# Mutating a minibinder against Counting factor-associated protein A

The starting design is a helical minibinder of 84 residues that lies across strands and loops of Counting factor-associated protein A from Dictyostelium discoideum. All structures and effects on binding described here come from computational prediction, and none has been measured.

Target sequence: QFISIQKYDFSGNCKNSSDSASSFEASSESAAICMQNDLLSGIVTNEGVCLIFNEVPTTFIISTKGDYIVRSIYDINDNNCQGGIIENKAIEIDECFVECADDYHGSTYLFSTETSLNYPSNTFMEISYNGECDGQWKTSFNYLQYYIVNKCNVAHEIETHTFSVGCNSTSSWVSEYAGEVCTVEPTVTTSYPIVDNCGDLDNSNFIDYCNI

Starting design: MDEKTFVRIQLYRIIEKLAERYGETVEEAISWLKNSGFSAKQQVRVLRIFQIQHPYLFSAEEKEAMQIAMSMTPEELKEVFAGI

Backbone model:
Amino acid sequence: QFISIQKYDFSGNCKNSSDSASSFEASSESAAICMQNDLLSGIVTNEGVCLIFNEVPTTFIISTKGDYIVRSIYDINDNNCQGGIIENKAIEIDECFVECADDYHGSTYLFSTETSLNYPSNTFMEISYNGECDGQWKTSFNYLQYYIVNKCNVAHEIETHTFSVGCNSTSSWVSEYAGEVCTVEPTVTTSYPIVDNCGDLDNSNFIDYCNI
Amino acid sequence: MDEKTFVRIQLYRIIEKLAERYGETVEEAISWLKNSGFSAKQQVRVLRIFQIQHPYLFSAEEKEAMQIAMSMTPEELKEVFAGI
């Protein structure tokens, strides 16, 4: 079974009038909205696989328990998930929610399960393998991380600034914009080569794929 | 300055920014990368994913170094990381 984690344009409100309450409120009533047109990026992974995420240096296994997806967190240096579980974090399946960093910054997420591998078209994808990278990535990958091509993302660090991800058969790029929308000429575009083979020596545990 | 030295310096600065963002020392972040079981190519791609998600954290030189590193051979990257 596959676990899908989708990130959407922030649609909630992290500025909460209940700031006197110390407990985190479940936000099913918070009007978080996960509309397809608002999808920015996502991850597809296999259940029960030891994962090392690139954005946050954490080591974890994702599993399902009832109506919940459970992320079991291991020591950062436990790259095989062989030690004890440090923490379990549970997230309701198919419930759109907001995760707040502070009163003004957050992200909108949807966690789901699927019986077949699904990912959107028009994406730049980074595919990670556990072991040798072969020509059959759809059956042997650890996780697949994707970014919707030419979709505008608000920068976490500078909210008046945006960026977009693009790709073609030879390159991927990030375009930066000094505005709240990606409609003006980018101030910087940084390009990278597509590495679509498994490398020439040893195991290359990643490939790039421009799915457009 | 030669290309490998330039890349080494800038990758170190990228690793420093990763460490700072997650409340670690640069030595802890280097240890994490080196003890991960990742090849040198995969270590570069980990740093690139961080850079894609946070493009406004990085200088022009750090972005240029990442572009160069993505085109390097495994042997070249092993030499770069040996100095880190």

The binder's third helix runs through the middle of the site, where its Arg45 and Arg48 pair with the target's Glu126 and Asp208. On one side, binder Tyr22 and Trp32 rest on target loops around Pro57. On the other, a binder loop carrying Pro55 and Tyr56 meets the surface around target Glu176, while the fourth helix covers target Tyr192. Each trial is compared with the working design, the best sequence up to that point.

## M66L

What happens when leucine replaces Met66 in the binder's fourth helix? Predicted affinity rises, and M66L enters the working design. Both side chains lie against target Tyr192, and binder Met70 now reaches that ring too. Leucine is less flexible than methionine, so it may provide the same hydrophobic cover in a more settled shape.

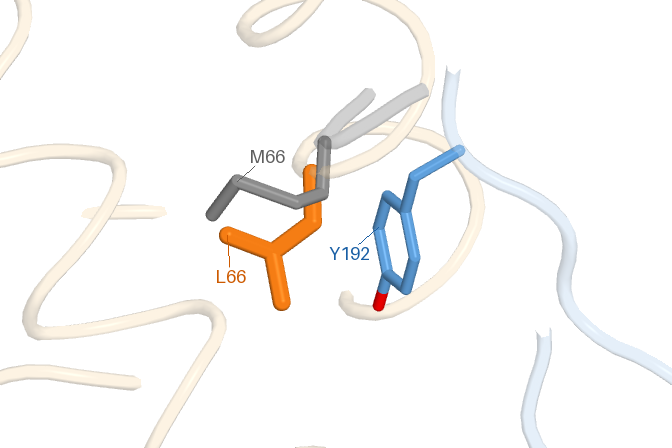
M66L beside target Tyr192, with the old side chain gray, the new one orange and the target residue blue. Here and below, any dashes link polar atoms that lie close in one sampled model; a bond that most other predictions lack is treated as absent in the text.

## Y56F

Does Tyr56 in the binder's loop need its hydroxyl? With phenylalanine there, predicted binding is essentially unchanged, and tyrosine stays. Hydrogen bonds to the backbone of target Thr162 and Tyr177 disappear, but the ring still sits among target Ala155, Ile158, His161 and Glu176 and adds Phe163. Ring packing seems sufficient here.

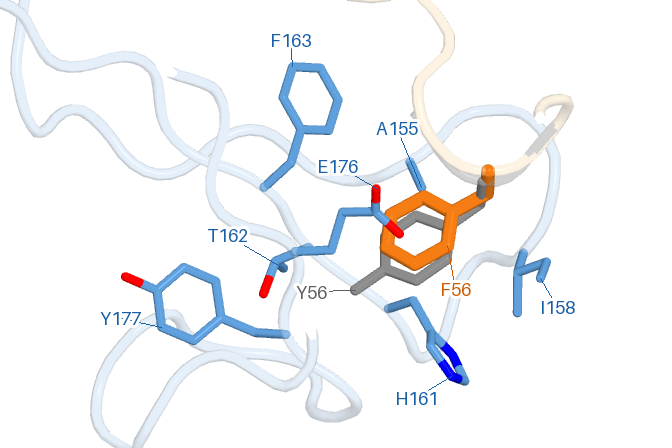
Y56F among target Ala155, Ile158, His161, Thr162, Phe163, Glu176 and Tyr177.

## K41H and R45F

How does the third helix fare with histidine for Lys41 and phenylalanine for Arg45? The variant is a poorer predicted binder and is set aside. Lys41 only grazes the target, whereas histidine contacts target Leu201 and Asn203. Phe45 keeps the contact with target Phe206 but gives up arginine's salt bridge to target Asp208. A nonpolar ring against target Glu126 may leave that acidic patch poorly satisfied, though either mutation could be responsible.

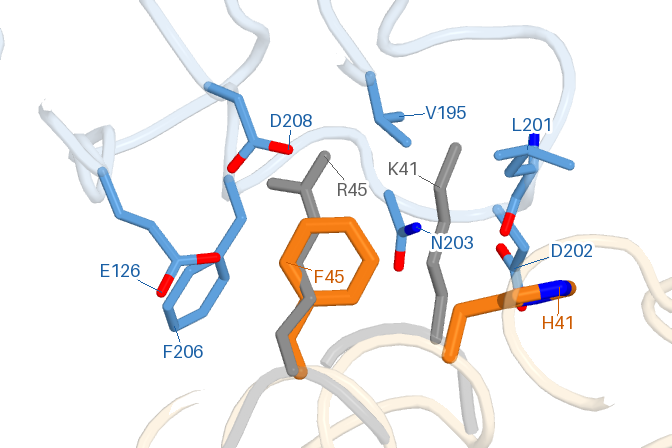
R45F and K41H with target Glu126, Val195, Leu201, Asn203, Phe206 and Asp208.

## S36G

What if Ser36 in the binder's second helix becomes glycine? The modelled interaction stays about as strong, so serine remains. Either residue only brushes target Ile52 and Asn79, which suggests that the serine side chain contributes little.

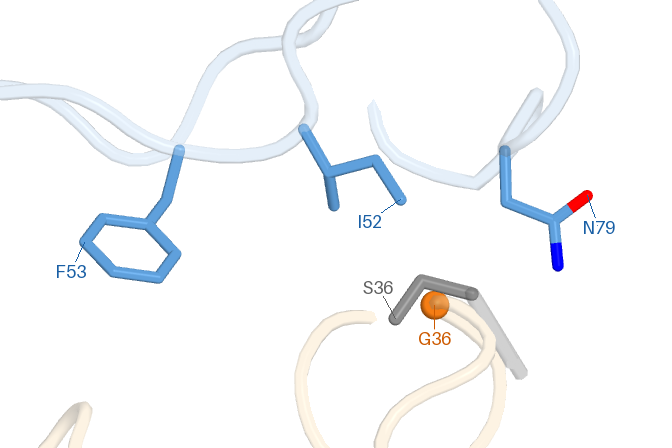
S36G near target Ile52, Phe53 and Asn79.

## I49S and P74E

What comes of serine for Ile49 in the third helix, together with glutamate for Pro74 in the fifth? The pair is predicted to improve binding, and both mutations are carried forward. Ile49 makes only glancing contact with target Glu55, Gln145 and Tyr147, while serine hydrogen-bonds to target Asn54 and Glu126. A small hydroxyl plausibly suits these polar surroundings better. Glu74 touches target Asp202, where proline has no lasting contact, and binder Gln42 and Arg45 gain hydrogen bonds to target Ser128. The two mutations' shares cannot be separated.

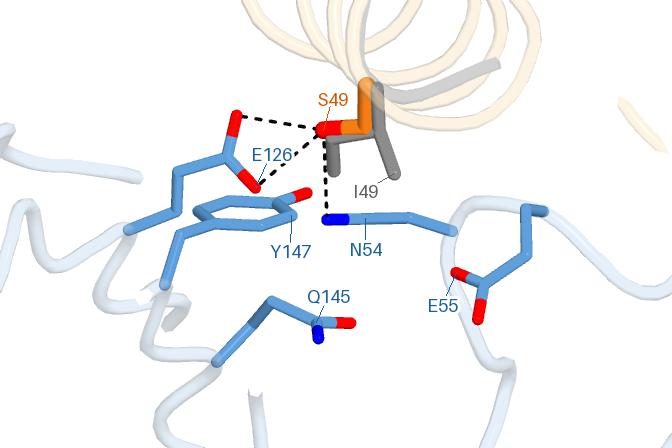
I49S with target Asn54, Glu55, Glu126, Gln145 and Tyr147.

## N35A and Y56H

Does it matter if binder Asn35 becomes alanine and Tyr56 becomes histidine? Predicted affinity holds roughly level, and neither is adopted. Position 35 exchanges a backbone hydrogen bond to target Asn79 for packing against that residue and target Phe53. His56 retains only target His161 among tyrosine's partners. New contacts elsewhere, such as binder Leu18 on target Pro57, may compensate, but the contacts do not clearly explain this tolerance.

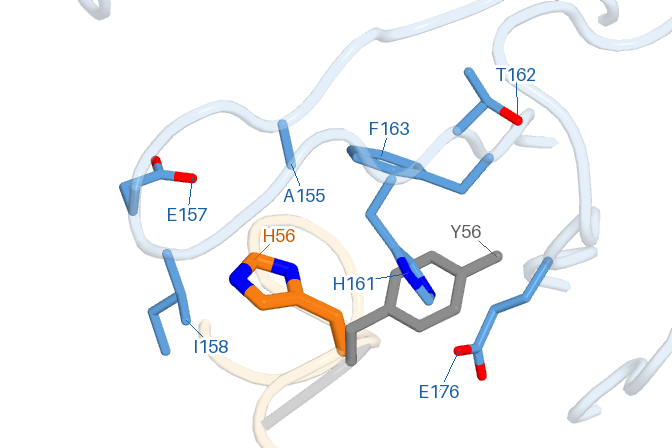
Y56H with target Ala155, Ile158, His161, Phe163 and Glu176.

## R45Y and H54N

What follows when binder Arg45 becomes tyrosine and His54 becomes asparagine? Predicted binding is about the same, and the working design stands. Tyr45 loses arginine's hydrogen bond to target Ser128 but forms others with target Asp208 and the backbone of Ile207, while still lying against target Phe206. Like arginine, tyrosine combines a broad surface with a hydrogen-bond donor, which may let it substitute. Asn54 lets go of target Glu157 at no evident net cost.

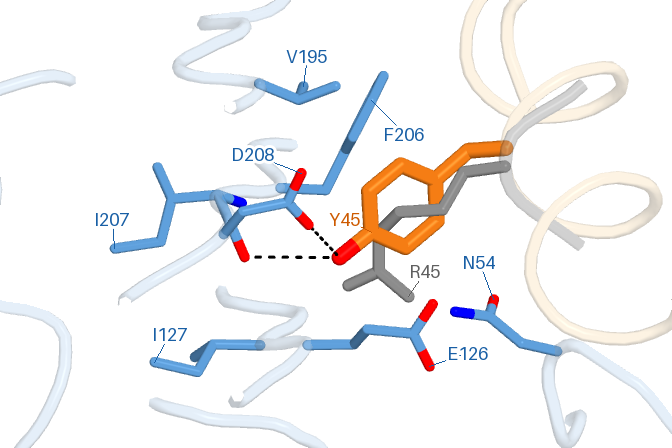
R45Y with target Asn54, Glu126, Val195, Phe206, Ile207 and Asp208.

## Q53L

How does leucine compare with Gln53 at the end of the third helix? It leaves predicted affinity practically unchanged, and glutamine is retained. Leucine cannot hydrogen-bond to target Tyr147, but it rests against that residue and target Glu55 just as glutamine does. Filling the space may count for more than the bond.

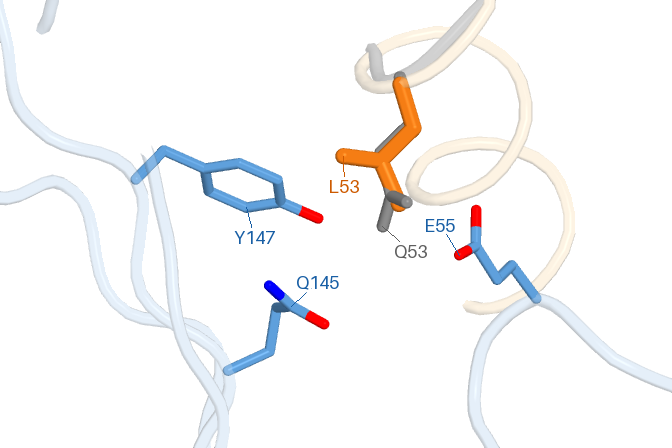
Q53L beside target Glu55, Gln145 and Tyr147.

## W32Y and Y56F

What is the effect of two aromatic swaps in the binder, Trp32 to tyrosine and Tyr56 to phenylalanine? The modelled interaction gets weaker, so both are dropped. Tyr32 keeps tryptophan's contacts with target Ile52, Pro57 and Ile76 and adds a hydrogen bond to the backbone of target Phe53. Phe56 again lacks tyrosine's bonds to the target backbone, and binder Gln42 and Arg45 lose theirs to target Ser128. Since Y56F alone is neutral in an earlier working design, suspicion falls on W32Y or the combination.

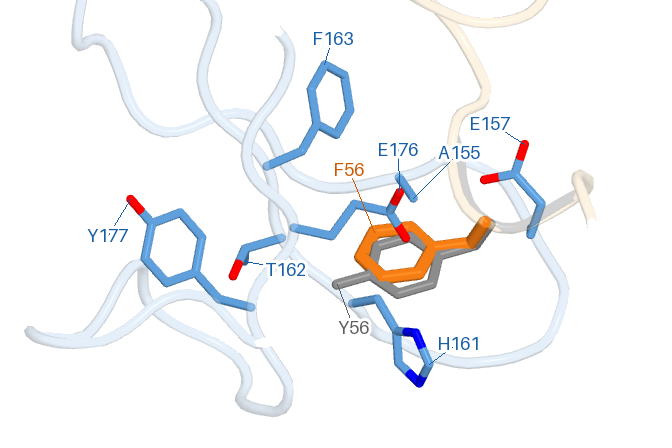
Y56F with target Ala155, His161, Thr162, Phe163, Glu176 and Tyr177.

## Y22L and S31K

Where do leucine for Tyr22 in the first helix and lysine for Ser31 in the second leave the binder? Predicted binding hardly moves, and neither mutation is kept. Leu22 gives up target Glu55 and Val56 but stays on target Pro57 and reaches Ile76. Lys31 loses serine's hydrogen bond to target Asn77. Hydrophobic cover of these loops may be enough without those polar contacts.

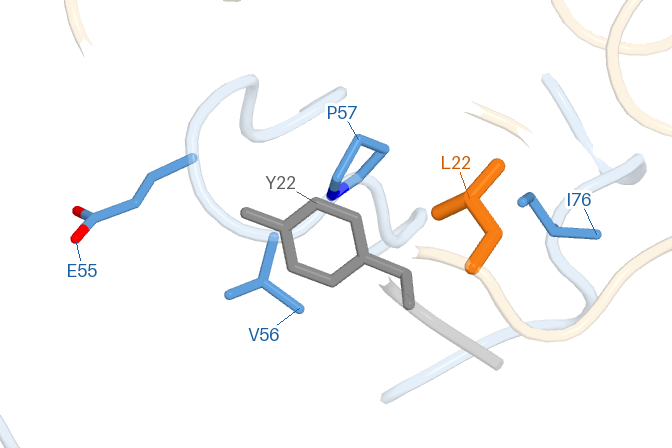
Y22L with target Glu55, Val56, Pro57 and Ile76.

## W32M and P55M

What if methionine replaces both Trp32 and Pro55 in the binder? Predicted affinity falls sharply, and the pair is discarded. Met32 trades target Ile52 for Phe53 while keeping Pro57 and Ile76. Met55 leaves target Phe163 and touches Thr190 instead. Proline restricts the backbone, so its removal may loosen the loop that presents binder Tyr56, although this trial does not isolate that effect.

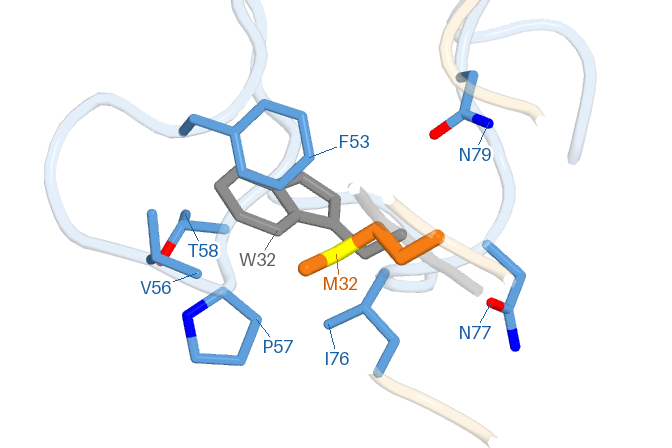
W32M with target Phe53, Val56, Pro57, Ile76 and Asn77.

## Q42E and Y56F

How does the binder respond to glutamate for Gln42 alongside phenylalanine for Tyr56? It becomes a much poorer predicted binder, and the working design is unaltered. Glu42 remains against target Asn205 and Phe206, but its hydrogen bonding moves from target Ser128 to Ser204 and the Asn205 backbone. Binder Arg45 also loses target Ser128 and Phe206. Phe56 behaves much as it does alone, so a likely cause is the new negative charge near an already acidic part of the target.

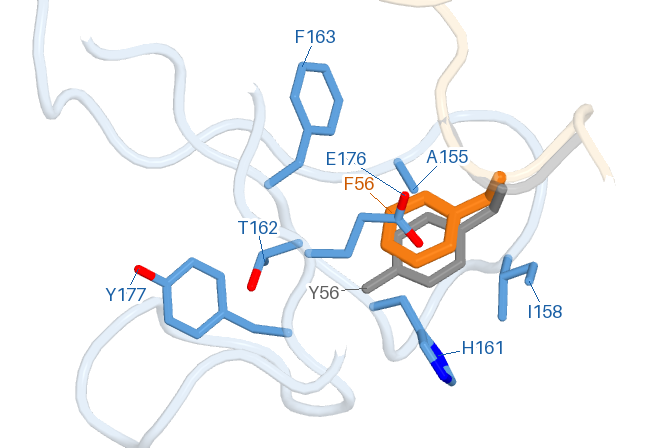
Y56F surrounded by target Ala155, Ile158, His161, Thr162, Phe163 and Glu176.

## W32T and Q67L

What do threonine at binder position 32 and leucine at 67 bring? They are predicted to impair binding and are not retained. Thr32 leaves target Ile52 and Pro57, contacts target Phe53, and hydrogen-bonds to target Asn77 and the Ile76 backbone. In the fourth helix, Leu67 keeps target Tyr192 but loses Thr190 and glutamine's hydrogen bond to the Ser191 backbone. The salt bridge from binder Arg48 to target Glu126 also goes. These polar losses may outweigh the gains.

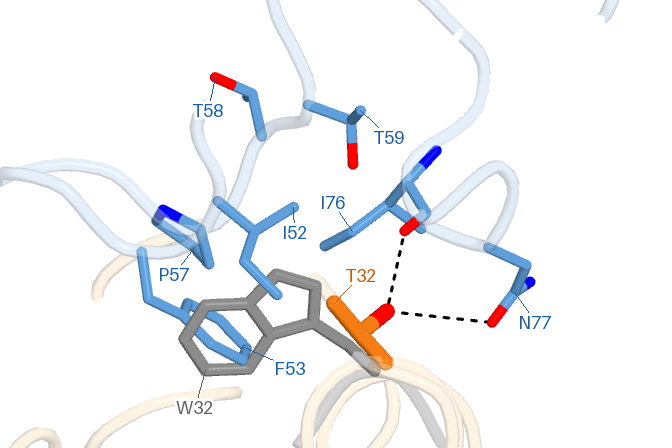
W32T with target Ile52, Phe53, Pro57, Ile76 and Asn77.

## Y22F and W32A

What results when binder Tyr22 becomes phenylalanine and Trp32 becomes alanine? Predicted binding is slightly improved, and both join the working design. Phe22 stays on target Val56 and Pro57 but loses Glu55. Ala32 gives up target Ile52 and Pro57, sits against target Phe53 and Ile76, and bonds through its backbone to target Asn77. Binder Leu18 and Leu33 now reach target Phe53 too, perhaps because the bulky tryptophan is gone. Similar contacts appear in the W32T variant, however, so they do not guarantee a gain.

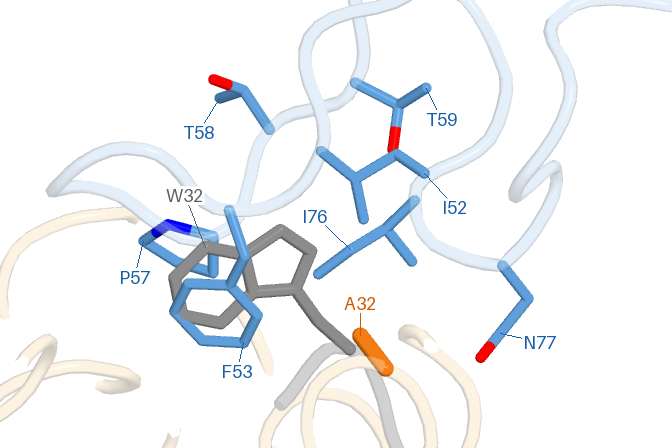
W32A with target Ile52, Phe53, Pro57, Ile76 and Asn77.

## S49I and L57R

What happens if binder Ser49 returns to isoleucine while Leu57 becomes arginine? Predicted binding is greatly reduced, and neither change is kept. In the working design, Ser49 hydrogen-bonds to target Glu126 and Leu57 lies against target Glu157. The variant cannot be placed reliably on the target, so its contacts are unknown. Losing the serine hydroxyl would fit the earlier I49S trial, but the arginine could also contribute.

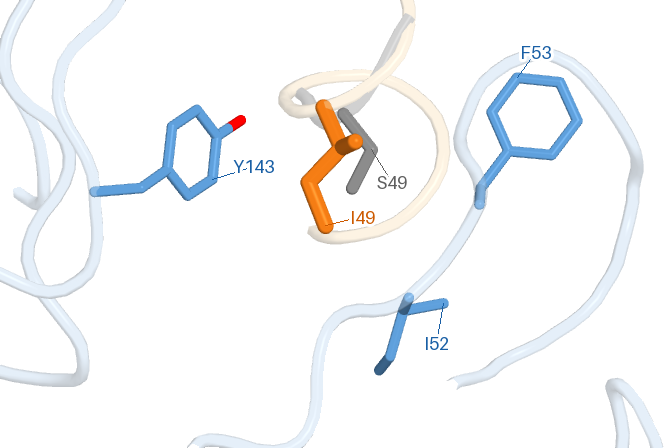
S49I, with the old binder laid onto the new pose, near target Ile52, Phe53 and Tyr143.

## R45A and Q53V

How do alanine for Arg45 and valine for Gln53 affect the third helix's hold? The modelled interaction gets far weaker, so the original residues stay. Arg45 engages target Glu126, Ser128 and Phe206, and Gln53 hydrogen-bonds to target Glu55 and Tyr147. The variant's position is too uncertain to show what replaces these contacts. Both shorter side chains probably lack the reach of the tyrosine and leucine tolerated earlier.

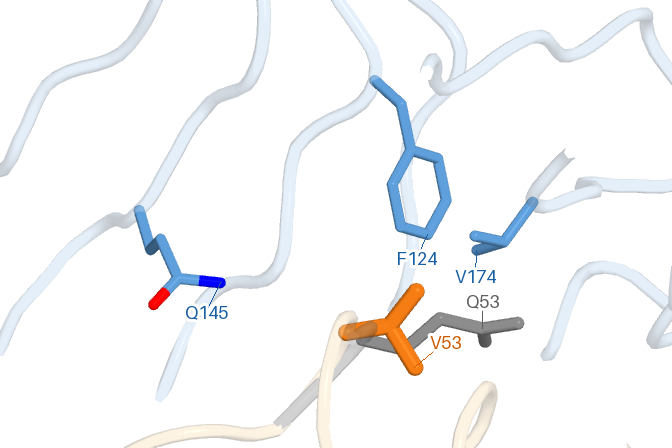
Q53V, with the old binder laid onto the new pose, near target Phe124, Gln145 and Val174.

## H54Y and Y56L

What if the binder's loop carries tyrosine for His54 and leucine for Tyr56? Predicted affinity falls, and the pair is left out. Tyr54 touches target His156 in place of histidine's hydrogen bond to target Glu157. Leu56 keeps target Ala155, His161 and Glu176 but loses Ile158 and the bonds to the target backbone. Earlier variants shed similar contacts without a net penalty, so these losses alone do not explain the result.

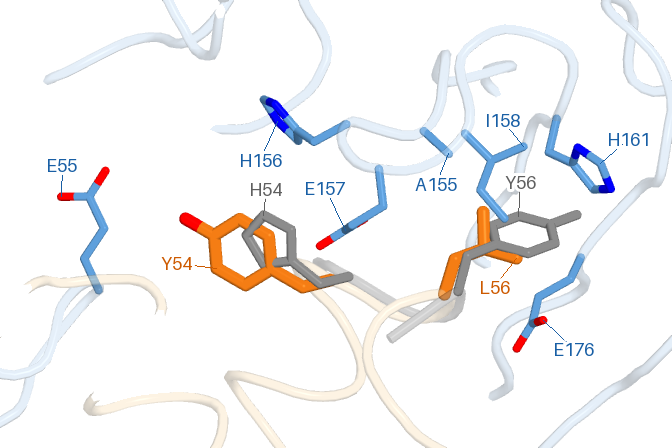
Y56L and H54Y with target Ala155, His156, Glu157, Ile158, His161 and Glu176.

## What this target wants from a binder

The best design overall carries Y22F, W32A, I49S, M66L and P74E. It is a far better predicted binder than the starting design, and its interface is modelled with confidence.

Final design: MDEKTFVRIQLYRIIEKLAERFGETVEEAISALKNSGFSAKQQVRVLRSFQIQHPYLFSAEEKEALQIAMSMTEEELKEVFAGI

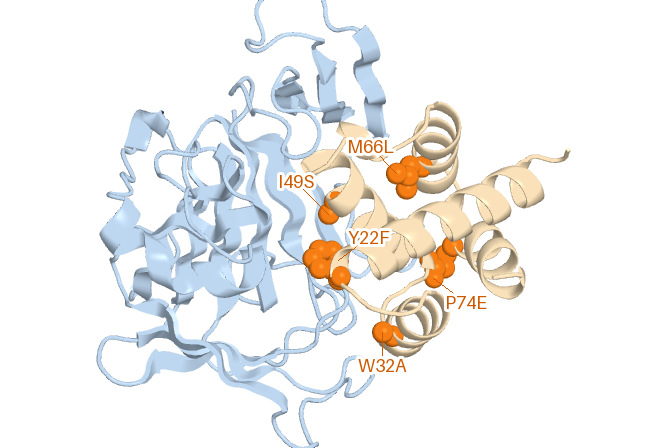
The final complex, with the target pale blue, the binder pale orange and the side chains that differ from the start as orange spheres.

The predictions favor a third helix that offers hydrogen-bond donors and positive charge to the target's Glu126, Ser128 and Asp208. That means a neutral glutamine at binder position 42, arginine at 48, a small hydroxyl at 49, and a large donor at 45, either arginine or possibly tyrosine. Position 53 accepts glutamine or leucine against target Tyr147.

Around this polar center, they favor hydrophobic packing: binder Leu66 and Met70 on target Tyr192, with binder Gln67 bonding to the adjacent backbone, and binder Leu18, Phe22, Ala32 and Leu33 over the target's Phe53 and Pro57 region. In the binder's loop, they favor proline at 55 and an aromatic ring at 56, whose hydroxyl appears optional.

The changes to avoid are an acid at binder position 42, a nonpolar residue at 45, a bulky hydrophobe at 49, and removal of the loop's proline or its ring at 56. Each of these cautions is inferred from paired mutations, so it is less certain than a result for a single change.